Interviewer: A cysteine from the heme-attachment motif lies in this site on cytochrome c556 from Rhodocyclales. The target sequence is: MRKKILLLSLALPLLLTACGEPADTHPDKPVTQRRAAFNTILKAFEPMGMMLRDKRYDANTFLQSAEKLEAAKEGPWRHFTADSNYPPTKATDKVWSEAAQFETERQGFLAATGKLLEAARSKDEAKVRPAYEAVHDACRSCHKTFKK

The starting 94-residue minibinder is: SFVVTESEIEELKRYAESGGTEILQGIKLALRFYRRLLEKEERGELTEDEEELLDLLEEVIEAHQAQEGPDFDEMKKRFKRLYQKVEEVKRKSQ

A model of the two together, with the target as the first chain:
Amino acid sequence: MRKKILLLSLALPLLLTACGEPADTHPDKPVTQRRAAFNTILKAFEPMGMMLRDKRYDANTFLQSAEKLEAAKEGPWRHFTADSNYPPTKATDKVWSEAAQFETERQGFLAATGKLLEAARSKDEAKVRPAYEAVHDACRSCHKTFKK
Amino acid sequence: SFVVTESEIEELKRYAESGGTEILQGIKLALRFYRRLLEKEERGELTEDEEELLDLLEEVIEAHQAQEGPDFDEMKKRFKRLYQKVEEVKRKSQ
């Protein structure tokens, strides 16, 4: 209730607070762009996990999702520019201060998605399950250090 | 009547227990509950417990929108808290 009342009843500074986080005001909008790129990755990845969890693996449908993931996997990383560590981001300072470790996590993710595409092309459910879990684990590994 | 069906509560329970691999499905469900509670608010029928649920739904949706990479562990925790709140509100509405 209080957040909604503040949105409806108060001037500009409280409207920004009541709308959640500050807008991405950078001219290139790198926070907005990497969030969108990560969401494209999630849209490709989630159906794969659902198929495996629900025991309804279909090799051709799974491969289509893996191809979408391959097309999306490179999207976020160019938007972690040196000047993009500012308040709407949920990235930790370590993305920039521990850049070699961040690069290692990025390469681990890209390698895992490549192996998942390879497994998907084999159309063998026994191969896709561990490859899917490896991508899932790569996401968690990066988040341990590099997400707030 | 309570705005959330039993099958929707079971669906939310599944997302809260699934290890976080169904983030987009859980957000779709959260948005559905959110819209229904806003309609109830427009009619002046929102209870205090339902206001708390509405606030929690906003938090979950905003947390997803702010993610810079899918955080399966965070969203699992948030869906679990949401499930618990939905069960509490349903029980108190009986």

How do they meet?

Designer: The binder's Phe72 rests on that cysteine, Cys139, its second helix begins against the target's Leu42 and Glu46, and its Glu68 pairs with two target arginines. All structures and binding effects here are computed, with no experimental measurement.

Interviewer: Edited residues are always the binder's, and the partners we name are the target's. Take E22M/L31K/A66S. Glu22 touches Met50 near the like-charged Asp54, Leu31 has no steady partner, and Ala66 contacts Arg35 and Lys90. Does this design gain or lose affinity?

Designer: Neither; predicted affinity is about unchanged, so the start remains the reference. Met22 packs against Met50 and Arg53, Ser66 keeps alanine's contacts, and Lys31 makes none. Gains and losses elsewhere may cancel.

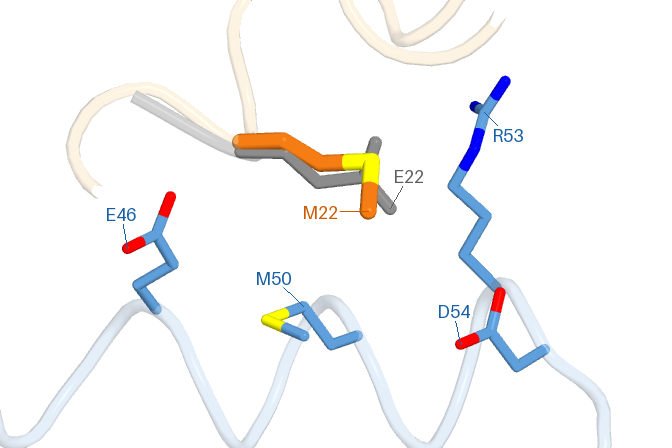
E22M near the target's Met50, Arg53 and Asp54, with the old side chain gray, the new one orange and target residues blue. Throughout, dashed lines are the polar contacts of just the one model drawn; the text counts only contacts that most of the models share.

Interviewer: E22M/A66S/K76D repeats two of those edits and changes Lys76, which has no steady partner. Tighter or looser?

Designer: Tighter, by prediction, and this becomes the reference. Met22 again reaches Arg53 and plausibly relieves repulsion from Asp54. But the previous design had that too, and neither Asp76 nor Lys31 holds the target, so contacts don't explain the difference.

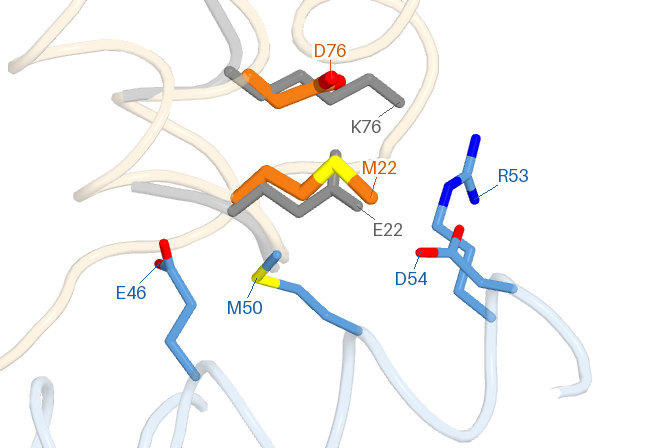
E22M and K76D, with the target's Glu46, Met50, Arg53 and Asp54.

Interviewer: In Y34E/E41W, Tyr34 leans on Ile5 and Glu41 forms a salt bridge with Arg2. Would it bind better or worse?

Designer: Neither, it should be similar, and the reference stays. Both positions lose their contacts, suggesting that these links to the target's N-terminal stretch contribute little.

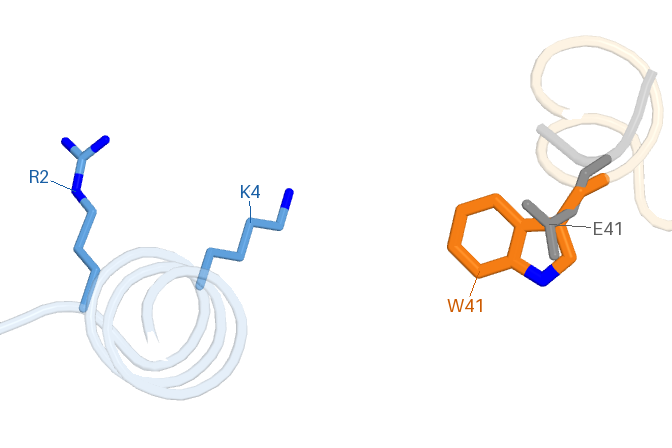
E41W beside the target's Arg2 and Lys4.

Interviewer: Next is T21K/H64W. Thr21 grazes Glu46, Met50, Arg53, Tyr132 and His136; His64 grazes Leu10, Asn39 and Leu42. Does this compromise binding?

Designer: Yes, severely in the prediction, although Lys21 gains a salt bridge to Glu133 and packs on His136. Trp64 only brushes Asn39. Burying charge or accommodating a large ring could be costly, but the two can't be separated.

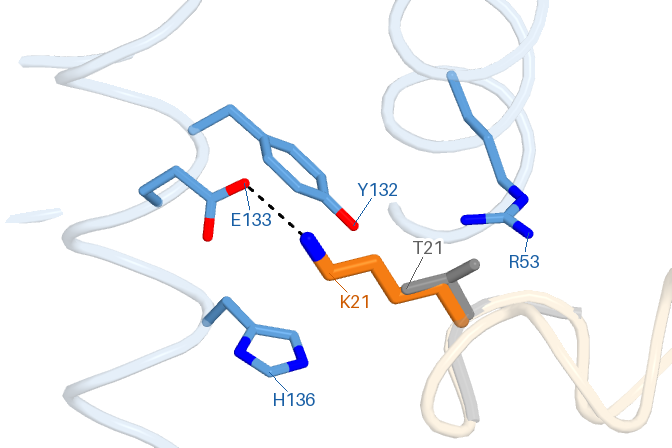
T21K among the target's Arg53, Tyr132, Glu133 and His136.

Interviewer: Consider L24N/S66E/F72A. Leu24 contacts Leu10, Leu42, Lys43 and Glu46; Ser66 meets Arg35 and Lys90; Phe72 lies against Phe45, His136 and Cys139. Is this design worse than the reference?

Designer: Yes, it is predicted to be far worse, with no reliable bound arrangement. Removing two hydrophobic anchors at once is a likely cause, though Glu66 may contribute.

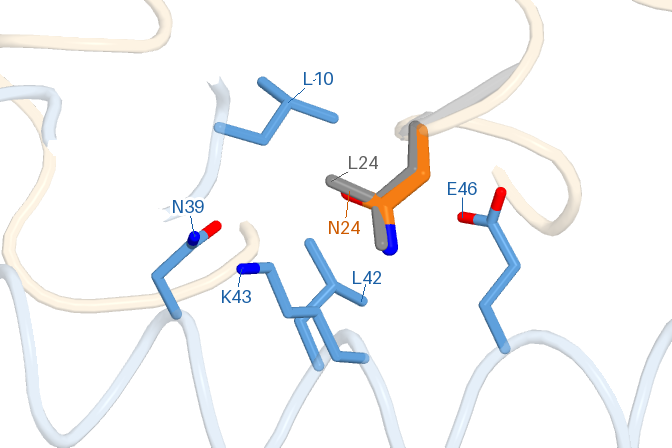
L24N laid onto the earlier design's pose, near the target's Leu42, Lys43 and Glu46.

Interviewer: In L46Y/E68L, Leu46 has no steady partner. Glu68 pairs with Arg34 and Arg35, packs against Phe38, and hydrogen-bonds to Thr89 and the Lys90 backbone. Is affinity gained or lost?

Designer: A great deal is lost, by prediction. Tyr46 skims Arg2 and Ile5, while Leu68 finds Phe38, Phe80, Ala91, Phe146 and Lys147. That packing probably can't replace a carboxylate's salt bridges and hydrogen bonds.

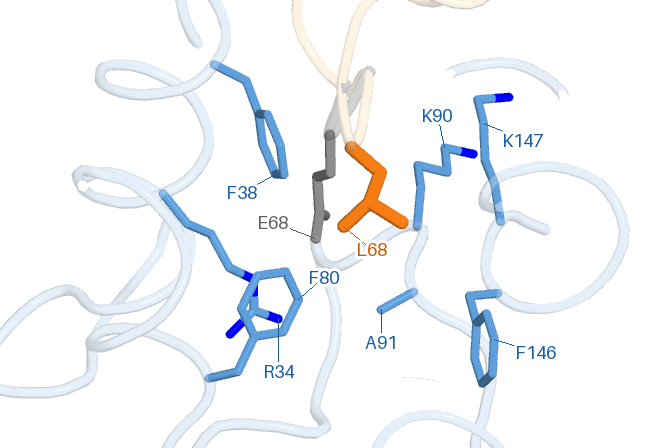
E68L with the target's Arg34, Phe38, Phe80 and Lys90.

Interviewer: What about R14K/E62M? Arg14 pairs with Asp54, and Glu62 is marginally in reach of Cys19 and Gly20. Tighter or looser?

Designer: Looser, as modelled. Lys14 keeps the salt bridge and Met62 settles against Gly20, so the contacts offer no clear explanation.

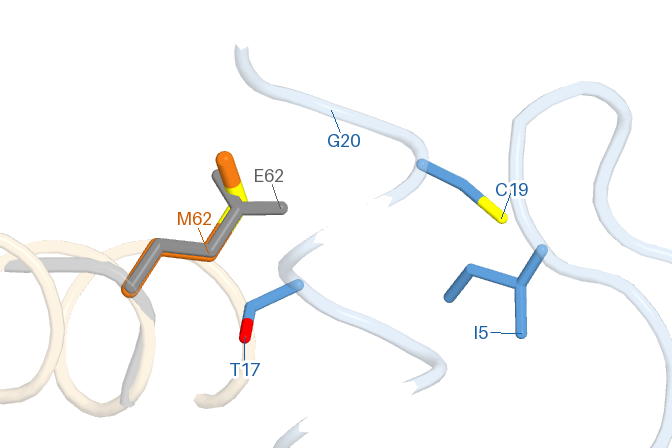
E62M near the target's Cys19 and Gly20.

Interviewer: With S18A/I27Q, Ser18 rests against Arg53 and Ile27 just reaches Leu10. Better or worse?

Designer: Neither; binding is expected to be similar, so the reference holds. Ala18 still meets Arg53, and Gln27 has no steady partner. The serine hydroxyl seems dispensable.

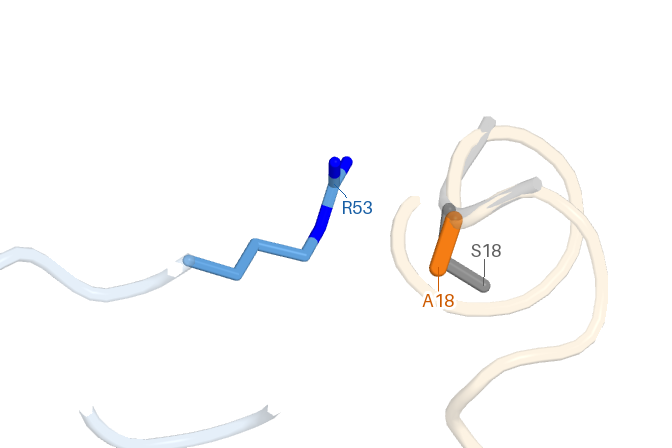
S18A beside the target's Arg53.

Interviewer: D71Q/F72Y changes Asp71, which pairs with Lys147, and Phe72, on Phe45, His136 and Cys139. Does binding suffer?

Designer: Yes, the predicted loss is large. Gln71 touches Lys147 without a salt bridge, and the binder's Glu74 loses its bridge there too. Tyr72 keeps only His136. Its hydroxyl may suit this nonpolar patch poorly, though the lost charge could matter as much.

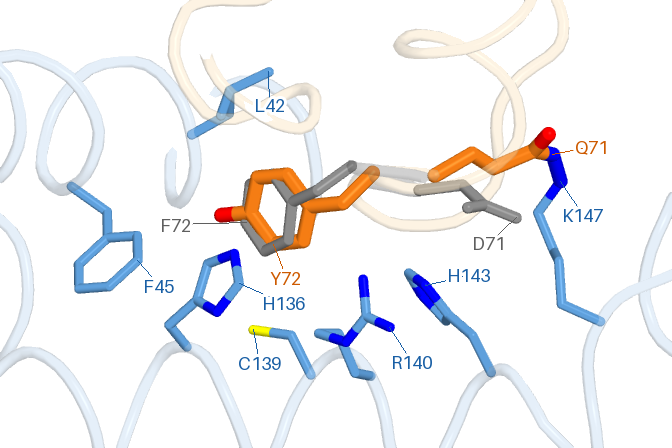
F72Y and D71Q with the target's Phe45, His136, Cys139 and Lys147.

Interviewer: In E17Q/E62P, Glu17 brushes Arg53, and Glu62 brushes Cys19 and Gly20. Is this a worse binder?

Designer: Yes, much worse in the model. Gln17 still brushes Arg53 and Pro62 meets Leu16, but the binder's Arg14 loses Asp54 and its Ser66 loses Lys90. Proline lacks a backbone amide hydrogen and may distort the third helix.

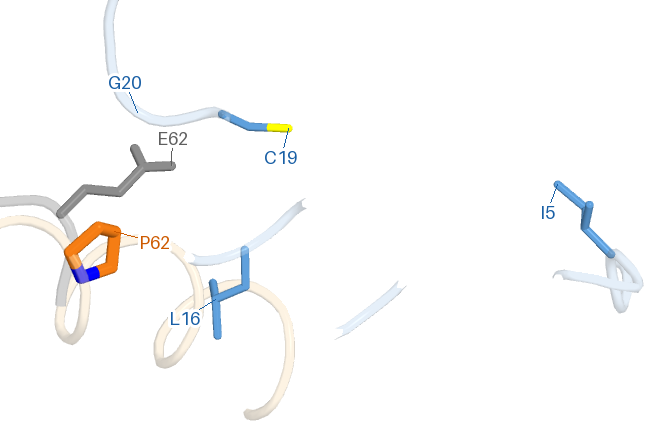
E62P near the target's Leu16, Cys19 and Gly20.

Interviewer: Now L24E/E58R/S66A. Leu24 sits against Leu10, Leu42, Lys43 and Glu46, Glu58 skims Arg2, and Ser66 contacts Arg35 and Lys90. Does it gain or lose affinity?

Designer: It loses heavily in the prediction, and the binder shifts. Glu24 pairs with Lys43 but gives up Leu10, Arg58 meets Leu15, and Ala66 keeps serine's contacts. An acid beside Leu42 and Glu46 is plausibly unfavorable, though it isn't tested alone.

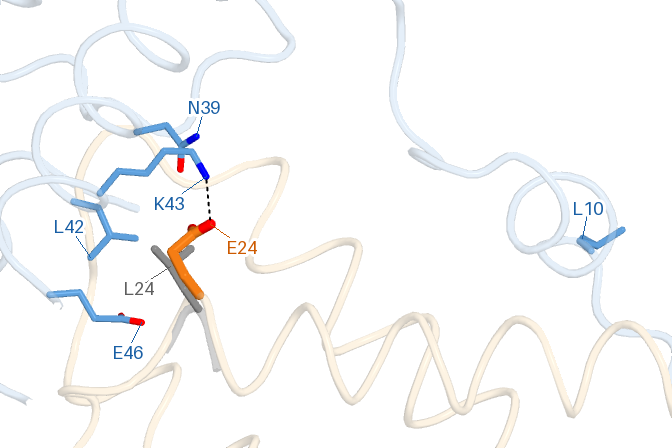
L24E among the target's Leu10, Leu42, Lys43 and Glu46.

Interviewer: T21I/V60T changes Thr21, with its faint contacts around Met50, Arg53 and His136, and Val60, which has no steady partner. Tighter or looser?

Designer: Predicted tighter, and it becomes the reference. Ile21 packs against Gly49 and Arg53, while the binder's Ser18 loses its packing on that arginine. Glycine leaves room that a larger nonpolar side chain could fill. Thr60 stays out of contact, but an indirect contribution is possible.

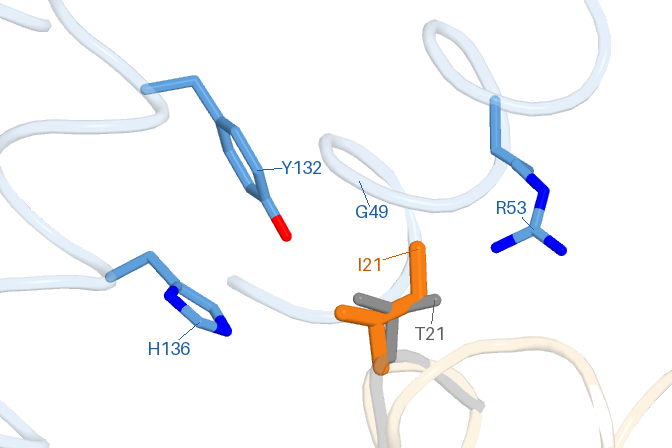
T21I with the target's Gly49, Arg53, Tyr132 and His136.

Interviewer: In Q25W/E58V/Q65Y, Gln25 touches Met50 and makes a backbone hydrogen bond to Glu46, Glu58 now lies against Lys3, and Gln65 grazes Arg35. Better or worse?

Designer: Far worse, the prediction says. Trp25 keeps both contacts and adds packing on Glu46, Tyr65 meets Leu12, and Val58 loses its partner. The binder's Ser66 also leaves Lys90. Losing an acid near the basic N-terminus might hurt, but no single cause stands out.

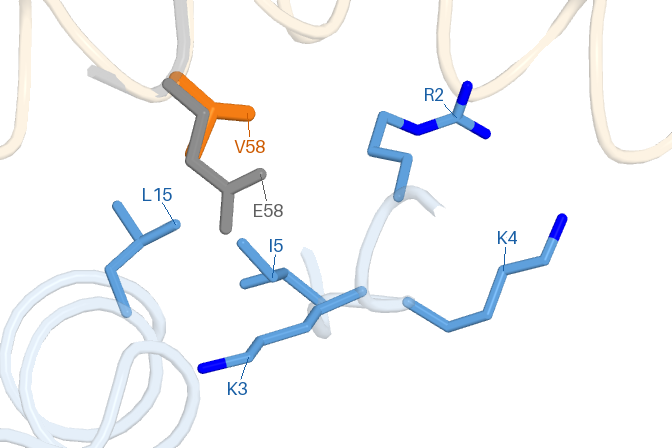
E58V near the target's Arg2, Lys3 and Lys4.

Interviewer: For E17P/R35M, Glu17 now has a backbone hydrogen bond to Arg53, and the binder's Arg35 has no steady partner. Does this compromise binding?

Designer: Yes, the modelled drop is large. Pro17 loses that bond and Met35 hardly reaches Leu16. The binder's Ile21 leaves Gly49, and its Leu54 and Asp55 leave Arg2. Proline may disturb the first helix and the following loop.

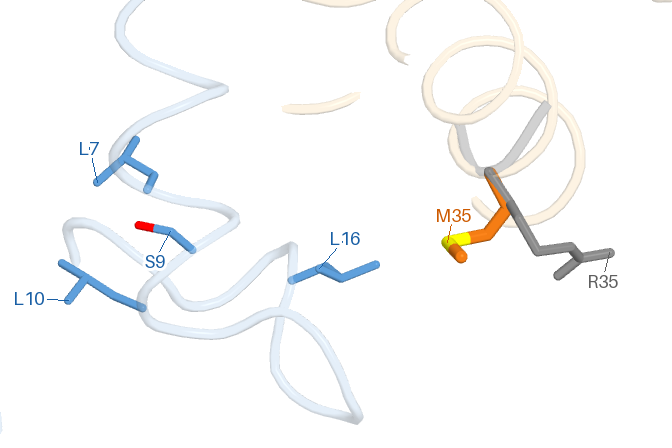
R35M near the target's Leu7, Leu10 and Leu16.

Interviewer: In I23Y/E68L, Ile23 packs on Leu42 with a backbone hydrogen bond to Glu46, and Glu68 holds its network around Arg34, Arg35, Thr89 and Lys90. Is it worse than the reference?

Designer: Yes, far worse by prediction, and no dependable placement emerges. Tyrosine may crowd Leu42. Both designs with Leu68 fare badly, which points to the glutamate's importance without isolating it.

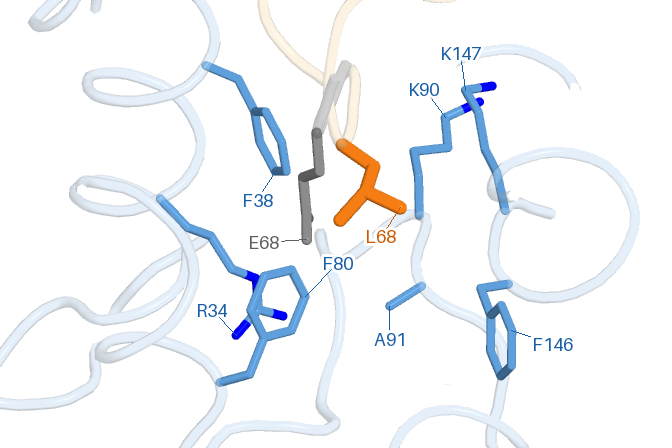
E68L with the target's Arg34, Phe38, Lys90 and Ala91.

Interviewer: Which design is best overall?

Designer: The one carrying T21I/E22M/V60T/A66S/K76D, predicted to bind far better than the start, with a confidently modelled interface. Its sequence is: SFVVTESEIEELKRYAESGGIMILQGIKLALRFYRRLLEKEERGELTEDEEELLDLLEETIEAHQSQEGPDFDEMDKRFKRLYQKVEEVKRKSQ

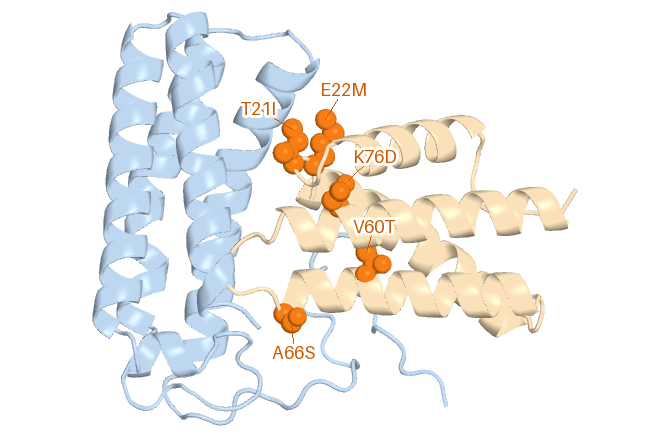
The final complex, target pale blue and binder pale orange, with side chains that differ from the start as orange spheres.

Interviewer: What does this target want from a binder?

Designer: The predictions favor nonpolar side chains at binder positions 21 to 24: isoleucine over the target's Gly49, methionine against Met50 and Arg53, and isoleucine and leucine on Leu42, with backbone hydrogen bonds from positions 23 to 25 to Glu46. They also favor phenylalanine at 72 against Phe45, His136 and Cys139.

Around these, they favor acids facing the target's basic residues: Glu68 at Arg34 and Arg35, Asp71 and Glu74 at Lys147, and Asp73 at Arg140. Binder positions 18, 27, 34 and 41 look tolerant.

Since edits come in groups, the cautions are inferences: avoid helical prolines, polar replacements at 24, changes to Phe72 and loss of the charge at 68. An added salt bridge or aromatic contact does not by itself improve predicted binding.